# Fitting an antibody to 5-formyltetrahydrofolate cyclo-ligase

A phenylalanine sits beside a proline at the start of a loop in the target, 5-formyltetrahydrofolate cyclo-ligase from Actinomycetes. An antibody Fv is modelled against this ring and the charged loops nearby. All structures and changes in binding here are computed, not measured.

Target sequence: MPVTKSHLRAEILSARRSLTQQIHDREAALLARHLDALASPGAVVCAYIPVGTEPGSVAMVDDLARRGCTVLLPVAREDENGTPRPLQWGRHVPGALVAAPFGLREPPPPWLPAEQVRDAATVLVPALAVDRDGARLGRGAGYYDRTLSLAAARTMLVAVVRDDELVDHLPSEPHDVRMTHALTPQQGLLALGRGGPAECRGPGGGSST

Starting antibody: VH: QVQLQESGPGLVKPSETLSLTCTVSGFSISSRYWHWVRQAPGKGLEWLGVIAWDGETYYNTPFTSRLTISVDTSKNQFSLKLSSVTAADTAVYYCARMNNYPLRHWGQGTLVTVSS VL: EIVLTQSPDFQSVTPKEKVTITCRASQSFGYELHWYQQKPDQSPKLLIKHNSELASGIPSRFSGSGSGTDFTLTINSLEAEDAATYYCQQMSSTTFTFGQGTKLEIK

A model of the two together, with the target as the first chain:
Amino acid sequence: MPVTKSHLRAEILSARRSLTQQIHDREAALLARHLDALASPGAVVCAYIPVGTEPGSVAMVDDLARRGCTVLLPVAREDENGTPRPLQWGRHVPGALVAAPFGLREPPPPWLPAEQVRDAATVLVPALAVDRDGARLGRGAGYYDRTLSLAAARTMLVAVVRDDELVDHLPSEPHDVRMTHALTPQQGLLALGRGGPAECRGPGGGSST
Amino acid sequence: QVQLQESGPGLVKPSETLSLTCTVSGFSISSRYWHWVRQAPGKGLEWLGVIAWDGETYYNTPFTSRLTISVDTSKNQFSLKLSSVTAADTAVYYCARMNNYPLRHWGQGTLVTVSS
Amino acid sequence: EIVLTQSPDFQSVTPKEKVTITCRASQSFGYELHWYQQKPDQSPKLLIKHNSELASGIPSRFSGSGSGTDFTLTINSLEAEDAATYYCQQMSSTTFTFGQGTKLEIK
């Protein structure tokens, strides 16, 4: 019986909801320690504000800004027909976020067009899971799927997941944008997809299949 | 064109459960936020709650113990159950679709009377 | 909890006059304030979104403004068809609140 994306999402969300606040906060602190690999003064980082049980904390995003990164945060909007638009971006200033429905926080307007993602050295991507080939399981709303194709080829696309959410294989489709890296509490920043876009993959050794 | 249509019994006895369904056409329910709002006769609008496509719900505080909102993606419908009703729950009930936060599309509304 | 208080509750108005309806919030809540029009026996209709942006198909005689806790809906040259009840609404973290409504009648 094939495992569907809906089943996987439900399982992961249930596991996240069962975590104590203490474990969540410890994992967020560990994730924050790995930001040194991403924080170069003057670099543009597209990040997001973790909500609910999502790994991480607003402190991680604030730390990137304090280290001299230009931090852009997503603003999700639909067109008139209810189709997700590519994400708009707002510059993050610690303390300037405004409350939005459902526990969200957004940068205040005015917002930048989706194409600003082309300037990013790094995009931190919310995910429920990521596999070692870079397939990402998101929440299914489609905003990142429509946005990440605009990123420059050199941009690091980093799925932020819990350690158990970096898995061997996920269902994927040919048009899905692949993550280049994962960021996990214990392992930090990990390259995905056998050496990245600039490297040739050799014949499949003992690890192919 | 998005259309929403409320359906269900127009008369409910006190202490029983009020149950309504909103049928959505012209749009898929599976990736959006869906609201219930009511209006007692001669009164203002009162927000009841919302369900997201993934089943996450948020209820207005007075209703948290009595209200259940659910979604059936296979039928493109979402539903309201309000338990232990009284005459104070007599109202026109609206379903509505949120679009970039405002409630953009509204059903026509259905009157539910709570009476013995 | 954020309470929205509209003023006035009721106003009898003459066509072509300028009408101002206010909405005061009990505390600041960001920028998600919206206005709805409801005619007798009809569903509410979105009028103004995000404080000042006209919804699709709404005539330019309607405008919204304000910030912080004080918001205003203006009808610059009232038409007979504008007789209705008007509601402001805020959306914040987990609360969605309507004002009590302002009823406009034509003299």

Numbering is sequential along each chain and follows no antibody scheme. Each mutant is made from, and compared with, the best design so far, called the template.

## Mutant 1

Is heavy-chain Y101N + light-chain S93F a gain, a loss or a wash?

Prediction: A large loss. In the template, heavy-chain Tyr101 rests against target Arg77 and Pro101 and hydrogen-bonds to Glu106, while light-chain Ser93 pairs backbones with target Phe102. The mutant cannot be placed reliably, so its contacts offer no explanation.

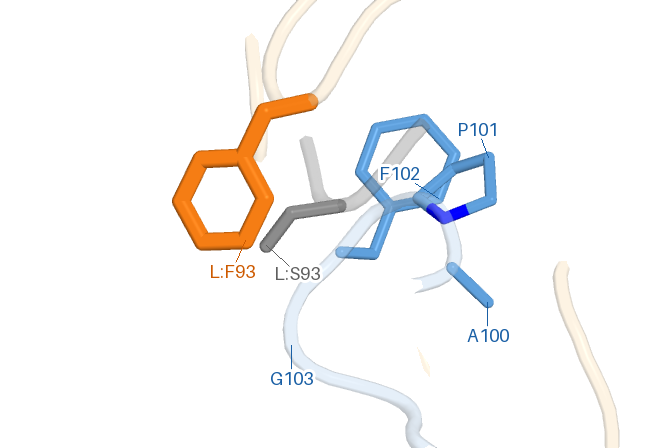
Light-chain S93F near target Pro101 and Phe102, with the old side chain gray, the new one orange and target residues blue. Only one of the repeated predictions is pictured each time, with dashes for its possible hydrogen bonds; some don't hold up in repeat predictions, and the text doesn't count them.

## Mutant 2

Can heavy-chain Y58T + N99D be regarded as beneficial for engaging the target?

Prediction: No, it is strongly detrimental. Heavy-chain Tyr58 lies against target Phe102, and heavy-chain Asn99 hydrogen-bonds to target Glu78 and the Asp79 backbone. This acidic loop may repel an aspartate, but the mutant's pose is too uncertain to tell.

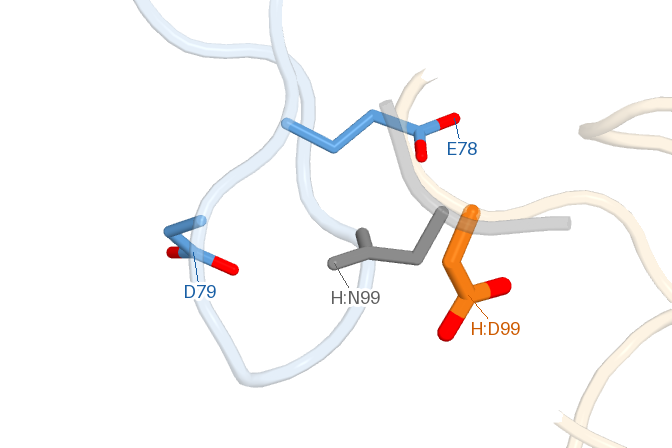
Heavy-chain N99D beside target Glu78 and Asp79.

## Mutant 3

What is the expected binding outcome of heavy-chain R32E + Y101N?

Prediction: Probably unchanged binding, so the template stays. Heavy-chain Arg32's salt bridge to target Glu78 gives way to neighboring like charges, and heavy-chain Asn101 finds no lasting partner. The antibody shifts and gains contacts along target Arg139 to Ala141, which may compensate.

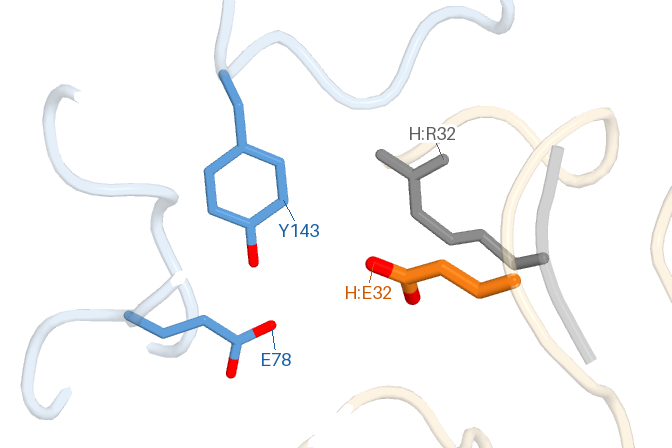
Heavy-chain R32E near target Glu78 and Tyr143, with the old binder laid onto the new pose.

## Mutant 4

Might light-chain Y31H + S92G be expected to bind more poorly?

Prediction: No; it should bind better, and it becomes the template. Light-chain Tyr31 contacts target Val98 and Pro109 and hydrogen-bonds to Glu106, whereas histidine only grazes Val98. Light-chain position 92 trades a faint touch on target Pro101 for others on Ala99 and Ala100. These contacts do not explain the gain.

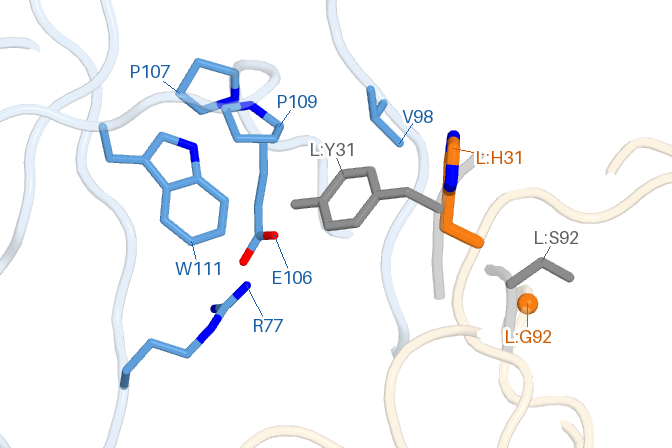
Light-chain Y31H + S92G with target Val98, Glu106 and Pro109.

## Mutant 5

A quick check on heavy-chain N100E + light-chain T94V: gain, loss or wash?

Prediction: A large loss. Heavy-chain Glu100 still lies against target Arg77 and Glu78 but lacks asparagine's hydrogen bond to the Glu78 backbone. Light-chain position 94 meets target Phe102 either way. An added acid beside Glu78 is a plausible cause, though it is not tested alone.

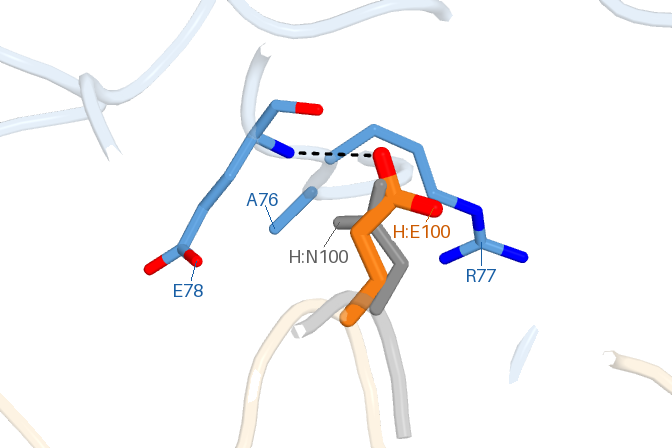
Heavy-chain N100E beside target Ala76, Arg77 and Glu78.

## Mutant 6

Is heavy-chain W53L + light-chain F96A beneficial for engaging the target?

Prediction: Yes, and both substitutions carry forward. Heavy-chain Trp53 covers target Arg139 to Ala141 and bonds to the Arg139 backbone; leucine merely brushes Arg139. Light-chain Ala96 gives up phenylalanine's contacts with target Pro101 and Phe102. Meanwhile heavy-chain His35 reaches target Phe102 and heavy-chain Arg32 bonds to the target's Ala141 backbone, suggesting that less bulk lets neighbors settle in.

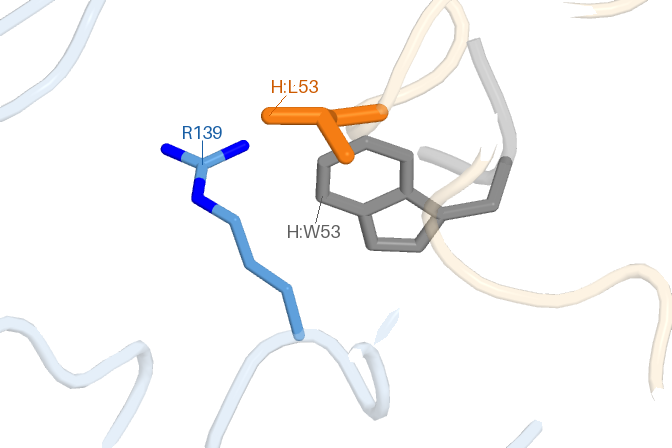
Heavy-chain W53L near target Arg139, with the old binder laid onto the new pose.

## Mutant 7

What should heavy-chain H105Q + light-chain G92Y do to binding?

Prediction: Probably diminish it. Heavy-chain His105 hydrogen-bonds to the target's Glu80 backbone, and light-chain Gly92 pairs backbones with target Phe102. Both replacements make only glancing contact, and light-chain Ser93 loses its backbone bond to target Gly103. Tyrosine may be too bulky for this close approach.

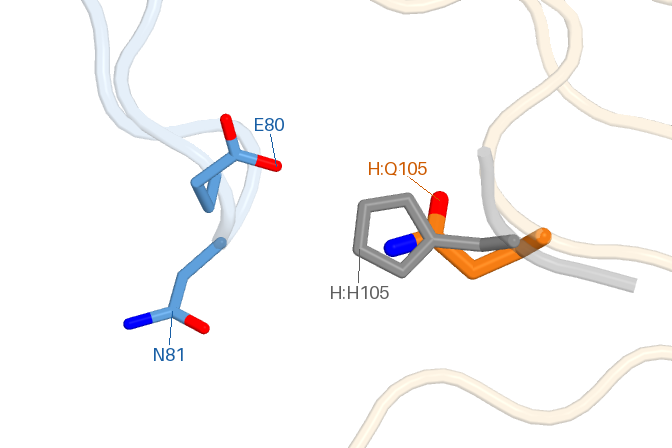
Heavy-chain H105Q beside target Glu80 and Asn81.

## Mutant 8

Might heavy-chain S30V + G55E bind the target more poorly?

Prediction: No; better binding is expected, making this the template. Heavy-chain Val30 sits against target Gly140, which serine hardly reaches, while heavy-chain position 55 only skims target Arg17 before and after. A nonpolar side chain may suit the exposed glycine backbone, but neither substitution is isolated.

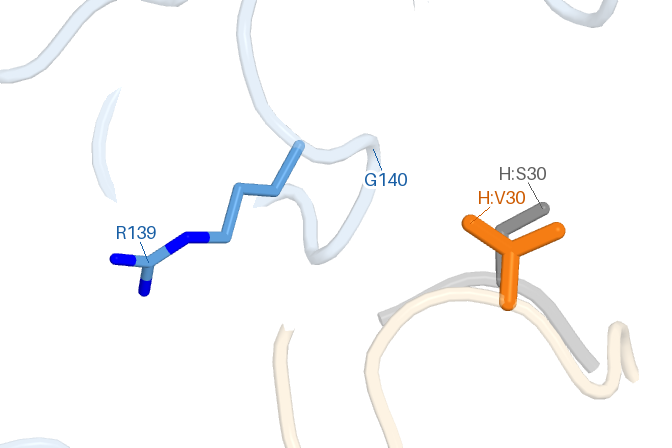
Heavy-chain S30V beside target Arg139 and Gly140.

## Mutant 9

Does heavy-chain R32V + L53Y come out as a gain, a loss or a wash?

Prediction: A wash, and it is not kept. Heavy-chain Val32 forfeits arginine's bonds to target Glu78 and Ala141. Heavy-chain Tyr53 leans on target Arg139 more fully than leucine, while heavy-chain Asp54 loses its salt bridge there. Added packing may offset the lost polar contacts.

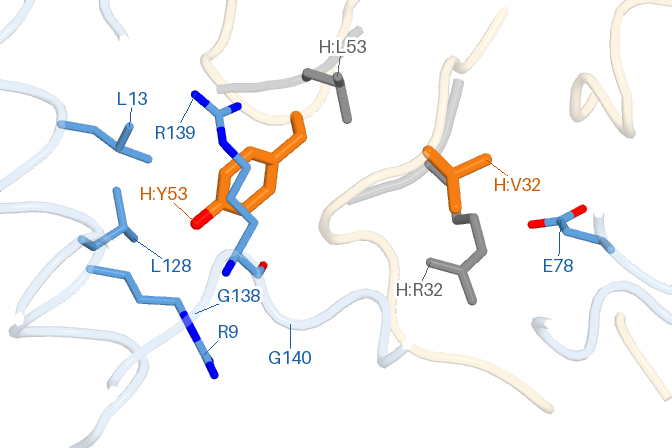
Heavy-chain R32V + L53Y with target Glu78, Arg139 and Gly140.

## Mutant 10

Can heavy-chain L53V + Y101D be considered beneficial?

Prediction: No, it is very detrimental. Heavy-chain Tyr101 nestles against target Ala100, Pro101 and Leu104 and hydrogen-bonds to Glu106. Aspartate holds none of these, plausibly because a short acid suits neither nonpolar nor acidic neighbors. Heavy-chain Val53 meets target Arg139 and Ala141, but the pose moves and heavy-chain Ser31 loses both.

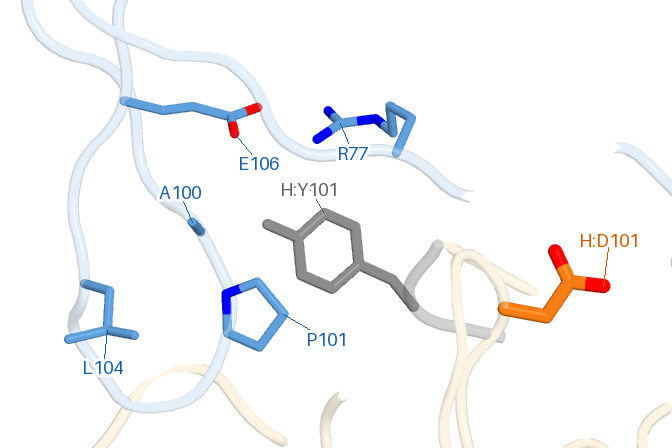
Heavy-chain Y101D with target Ala100, Pro101, Leu104 and Glu106.

## Mutant 11

What binding outcome is expected of heavy-chain S31A + E56I?

Prediction: Probably improved binding, and the pair joins the template. Heavy-chain Ala31 drops serine's hydrogen bond to the target's Arg139 backbone yet stays against Arg139 and Ala141. Heavy-chain Ile56 covers target Gly52, which glutamate only grazes. Heavy-chain Leu53, Asp54 and Glu55 gain packing against target Arg139, Thr53 and Arg17 respectively, suggesting a better seated CDR-H2 loop.

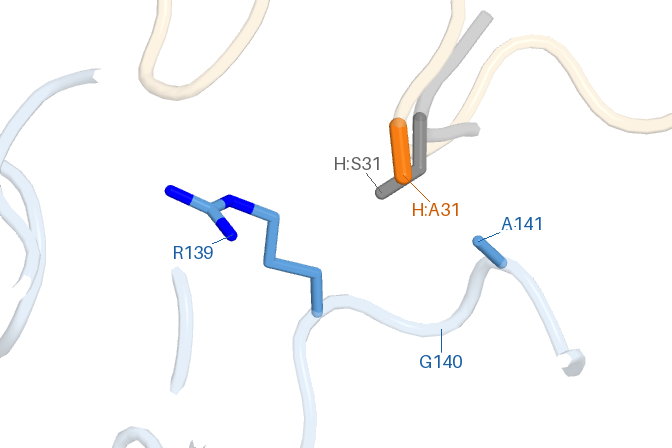
Heavy-chain S31A beside target Arg139, Gly140 and Ala141.

## Mutant 12

Should heavy-chain A31W + D54T be expected to bind more poorly?

Prediction: Yes, far more poorly. Heavy-chain Asp54 forms a salt bridge with target Arg139 and hydrogen-bonds to Thr53 and, through its own backbone, Arg17. Threonine retains just a faint touch on target Leu13. Heavy-chain Trp31 extends to target Val51 and Glu54, but the broken polar network, the added bulk or both apparently outweigh that.

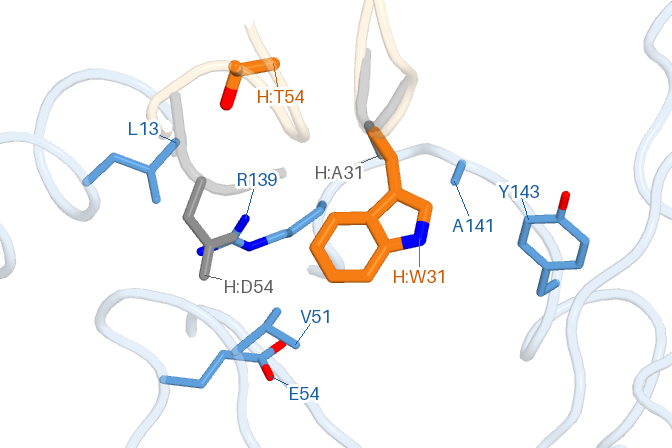
Heavy-chain A31W + D54T with target Leu13, Val51, Glu54 and Arg139, the old binder laid onto the new pose.

## Mutant 13

A quick check on heavy-chain Y58S + Y101E: gain, loss or wash?

Prediction: A large loss. Heavy-chain Ser58 no longer reaches target Phe102, and heavy-chain Glu101 abandons the patch around target Pro101 and Glu106. Heavy-chain Asn99 also loses its bonds to target Glu78 and Asp79. Removing both rings probably strips away useful packing, and target Glu106 may repel the new acid.

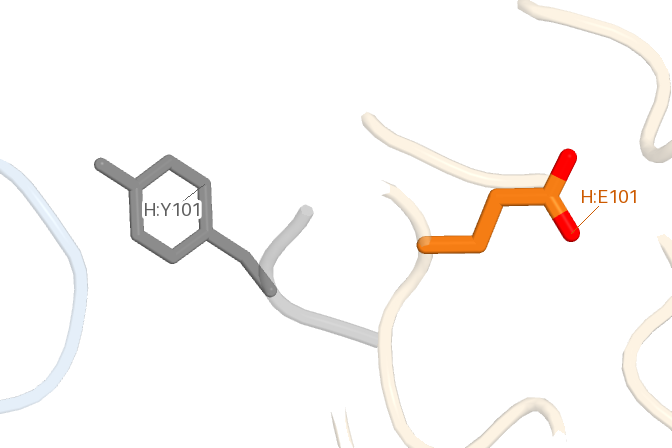
Heavy-chain Y101E, with the old binder laid onto the new pose and no target residue close enough to draw.

## Mutant 14

Does light-chain E32P + M91A benefit engagement of the target?

Prediction: No, it is inconsequential, and the template stands. Light-chain Pro32 loses glutamate's contact with target Pro101, but light-chain Ala91, like methionine, meets target Pro101 and Phe102. Light-chain His31 picks up target Ala100. This part of the interface seems not to need long side chains.

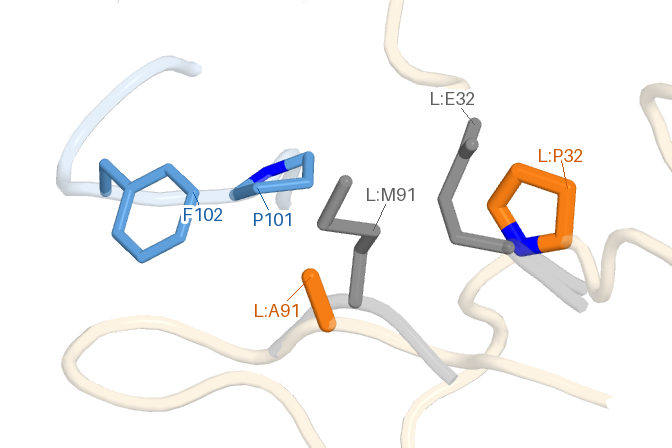
Light-chain E32P + M91A beside target Pro101 and Phe102.

## Mutant 15

What is the expected effect of light-chain M91N + S93D?

Prediction: Probably unchanged binding, so neither is kept. Light-chain Asn91 preserves the contacts with target Pro101 and Phe102. Light-chain Asp93 keeps the backbone bond to target Phe102, loses that to Gly103 and gains a salt bridge to Arg105. Light-chain Glu32 leaves target Pro101. These changes may cancel.

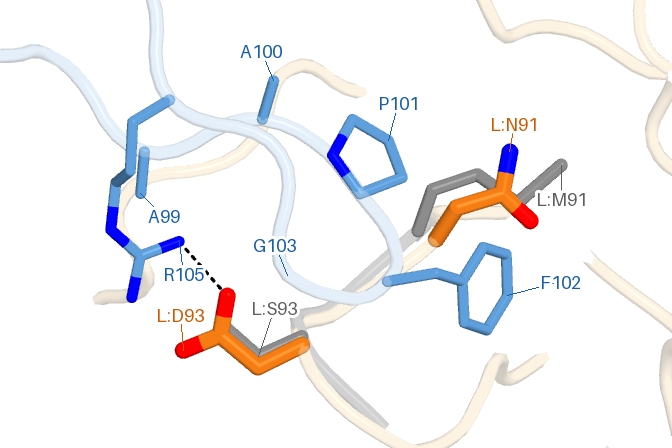
Light-chain M91N + S93D with target Pro101, Phe102, Gly103 and Arg105.

## Mutant 16

Might heavy-chain R32G + Y33F bind more poorly?

Prediction: Yes, poorer binding is expected. Heavy-chain Phe33 keeps tyrosine's contacts with target Phe102 and Leu104, while heavy-chain Gly32 loses target Glu78 and Ala141, and nearby contacts rearrange. Mutants 3 and 9 replace the same arginine without net cost, so glycine's flexibility or the missing tyrosine hydroxyl may matter here.

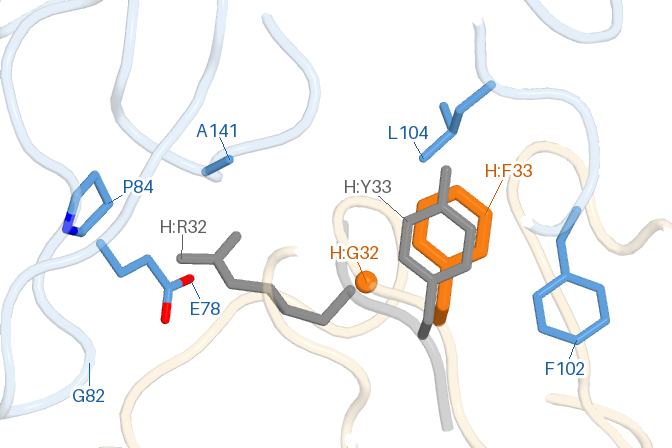
Heavy-chain R32G + Y33F with target Glu78, Phe102, Leu104 and Ala141.

## The best design and what the target wants

Mutant 11 is the best overall and is predicted to bind far better than the start. It carries heavy-chain S30V + S31A + W53L + G55E + E56I and light-chain Y31H + S92G + F96A.

Final antibody: VH: QVQLQESGPGLVKPSETLSLTCTVSGFSIVARYWHWVRQAPGKGLEWLGVIALDEITYYNTPFTSRLTISVDTSKNQFSLKLSSVTAADTAVYYCARMNNYPLRHWGQGTLVTVSS VL: EIVLTQSPDFQSVTPKEKVTITCRASQSFGHELHWYQQKPDQSPKLLIKHNSELASGIPSRFSGSGSGTDFTLTINSLEAEDAATYYCQQMGSTTATFGQGTKLEIK

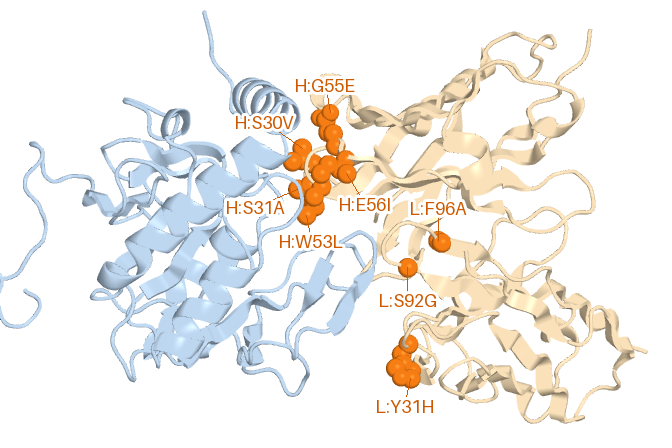
The final complex, with the target pale blue, the binder pale orange and side chains that differ from the start as orange spheres.

Because substitutions come in pairs, preferences at single positions are inferences. The predictions favor surrounding target Phe102 with aromatic and nonpolar side chains, here heavy-chain Tyr33, His35, Trp47, Val50, Tyr58 and Met98, while small light-chain residues at 92 and 93 pair with its backbone. Heavy-chain Tyr101 suits the adjoining patch, offering a ring to target Pro101 and a hydrogen bond to Glu106. Light-chain position 91 is tolerant.

Along target Glu78 to Glu80, they favor hydrogen-bond donors and positive charge: heavy-chain Arg32, Arg97, Asn99, Asn100, Arg104 and His105. Around target Gly52 and Arg139 to Ala141, they favor aliphatic side chains at heavy-chain 30, 31, 53 and 56, with heavy-chain Asp54 and Glu55 facing target Arg139 and Arg17.

The predictions disfavor designs that put acids at heavy-chain 99 to 101, remove the ring at heavy-chain 58, replace heavy-chain Asp54 or place glycine at heavy-chain 32. They also argue against large aromatics at heavy-chain 31 and light-chain 92 and 93, where the antibody runs close to the target's backbone.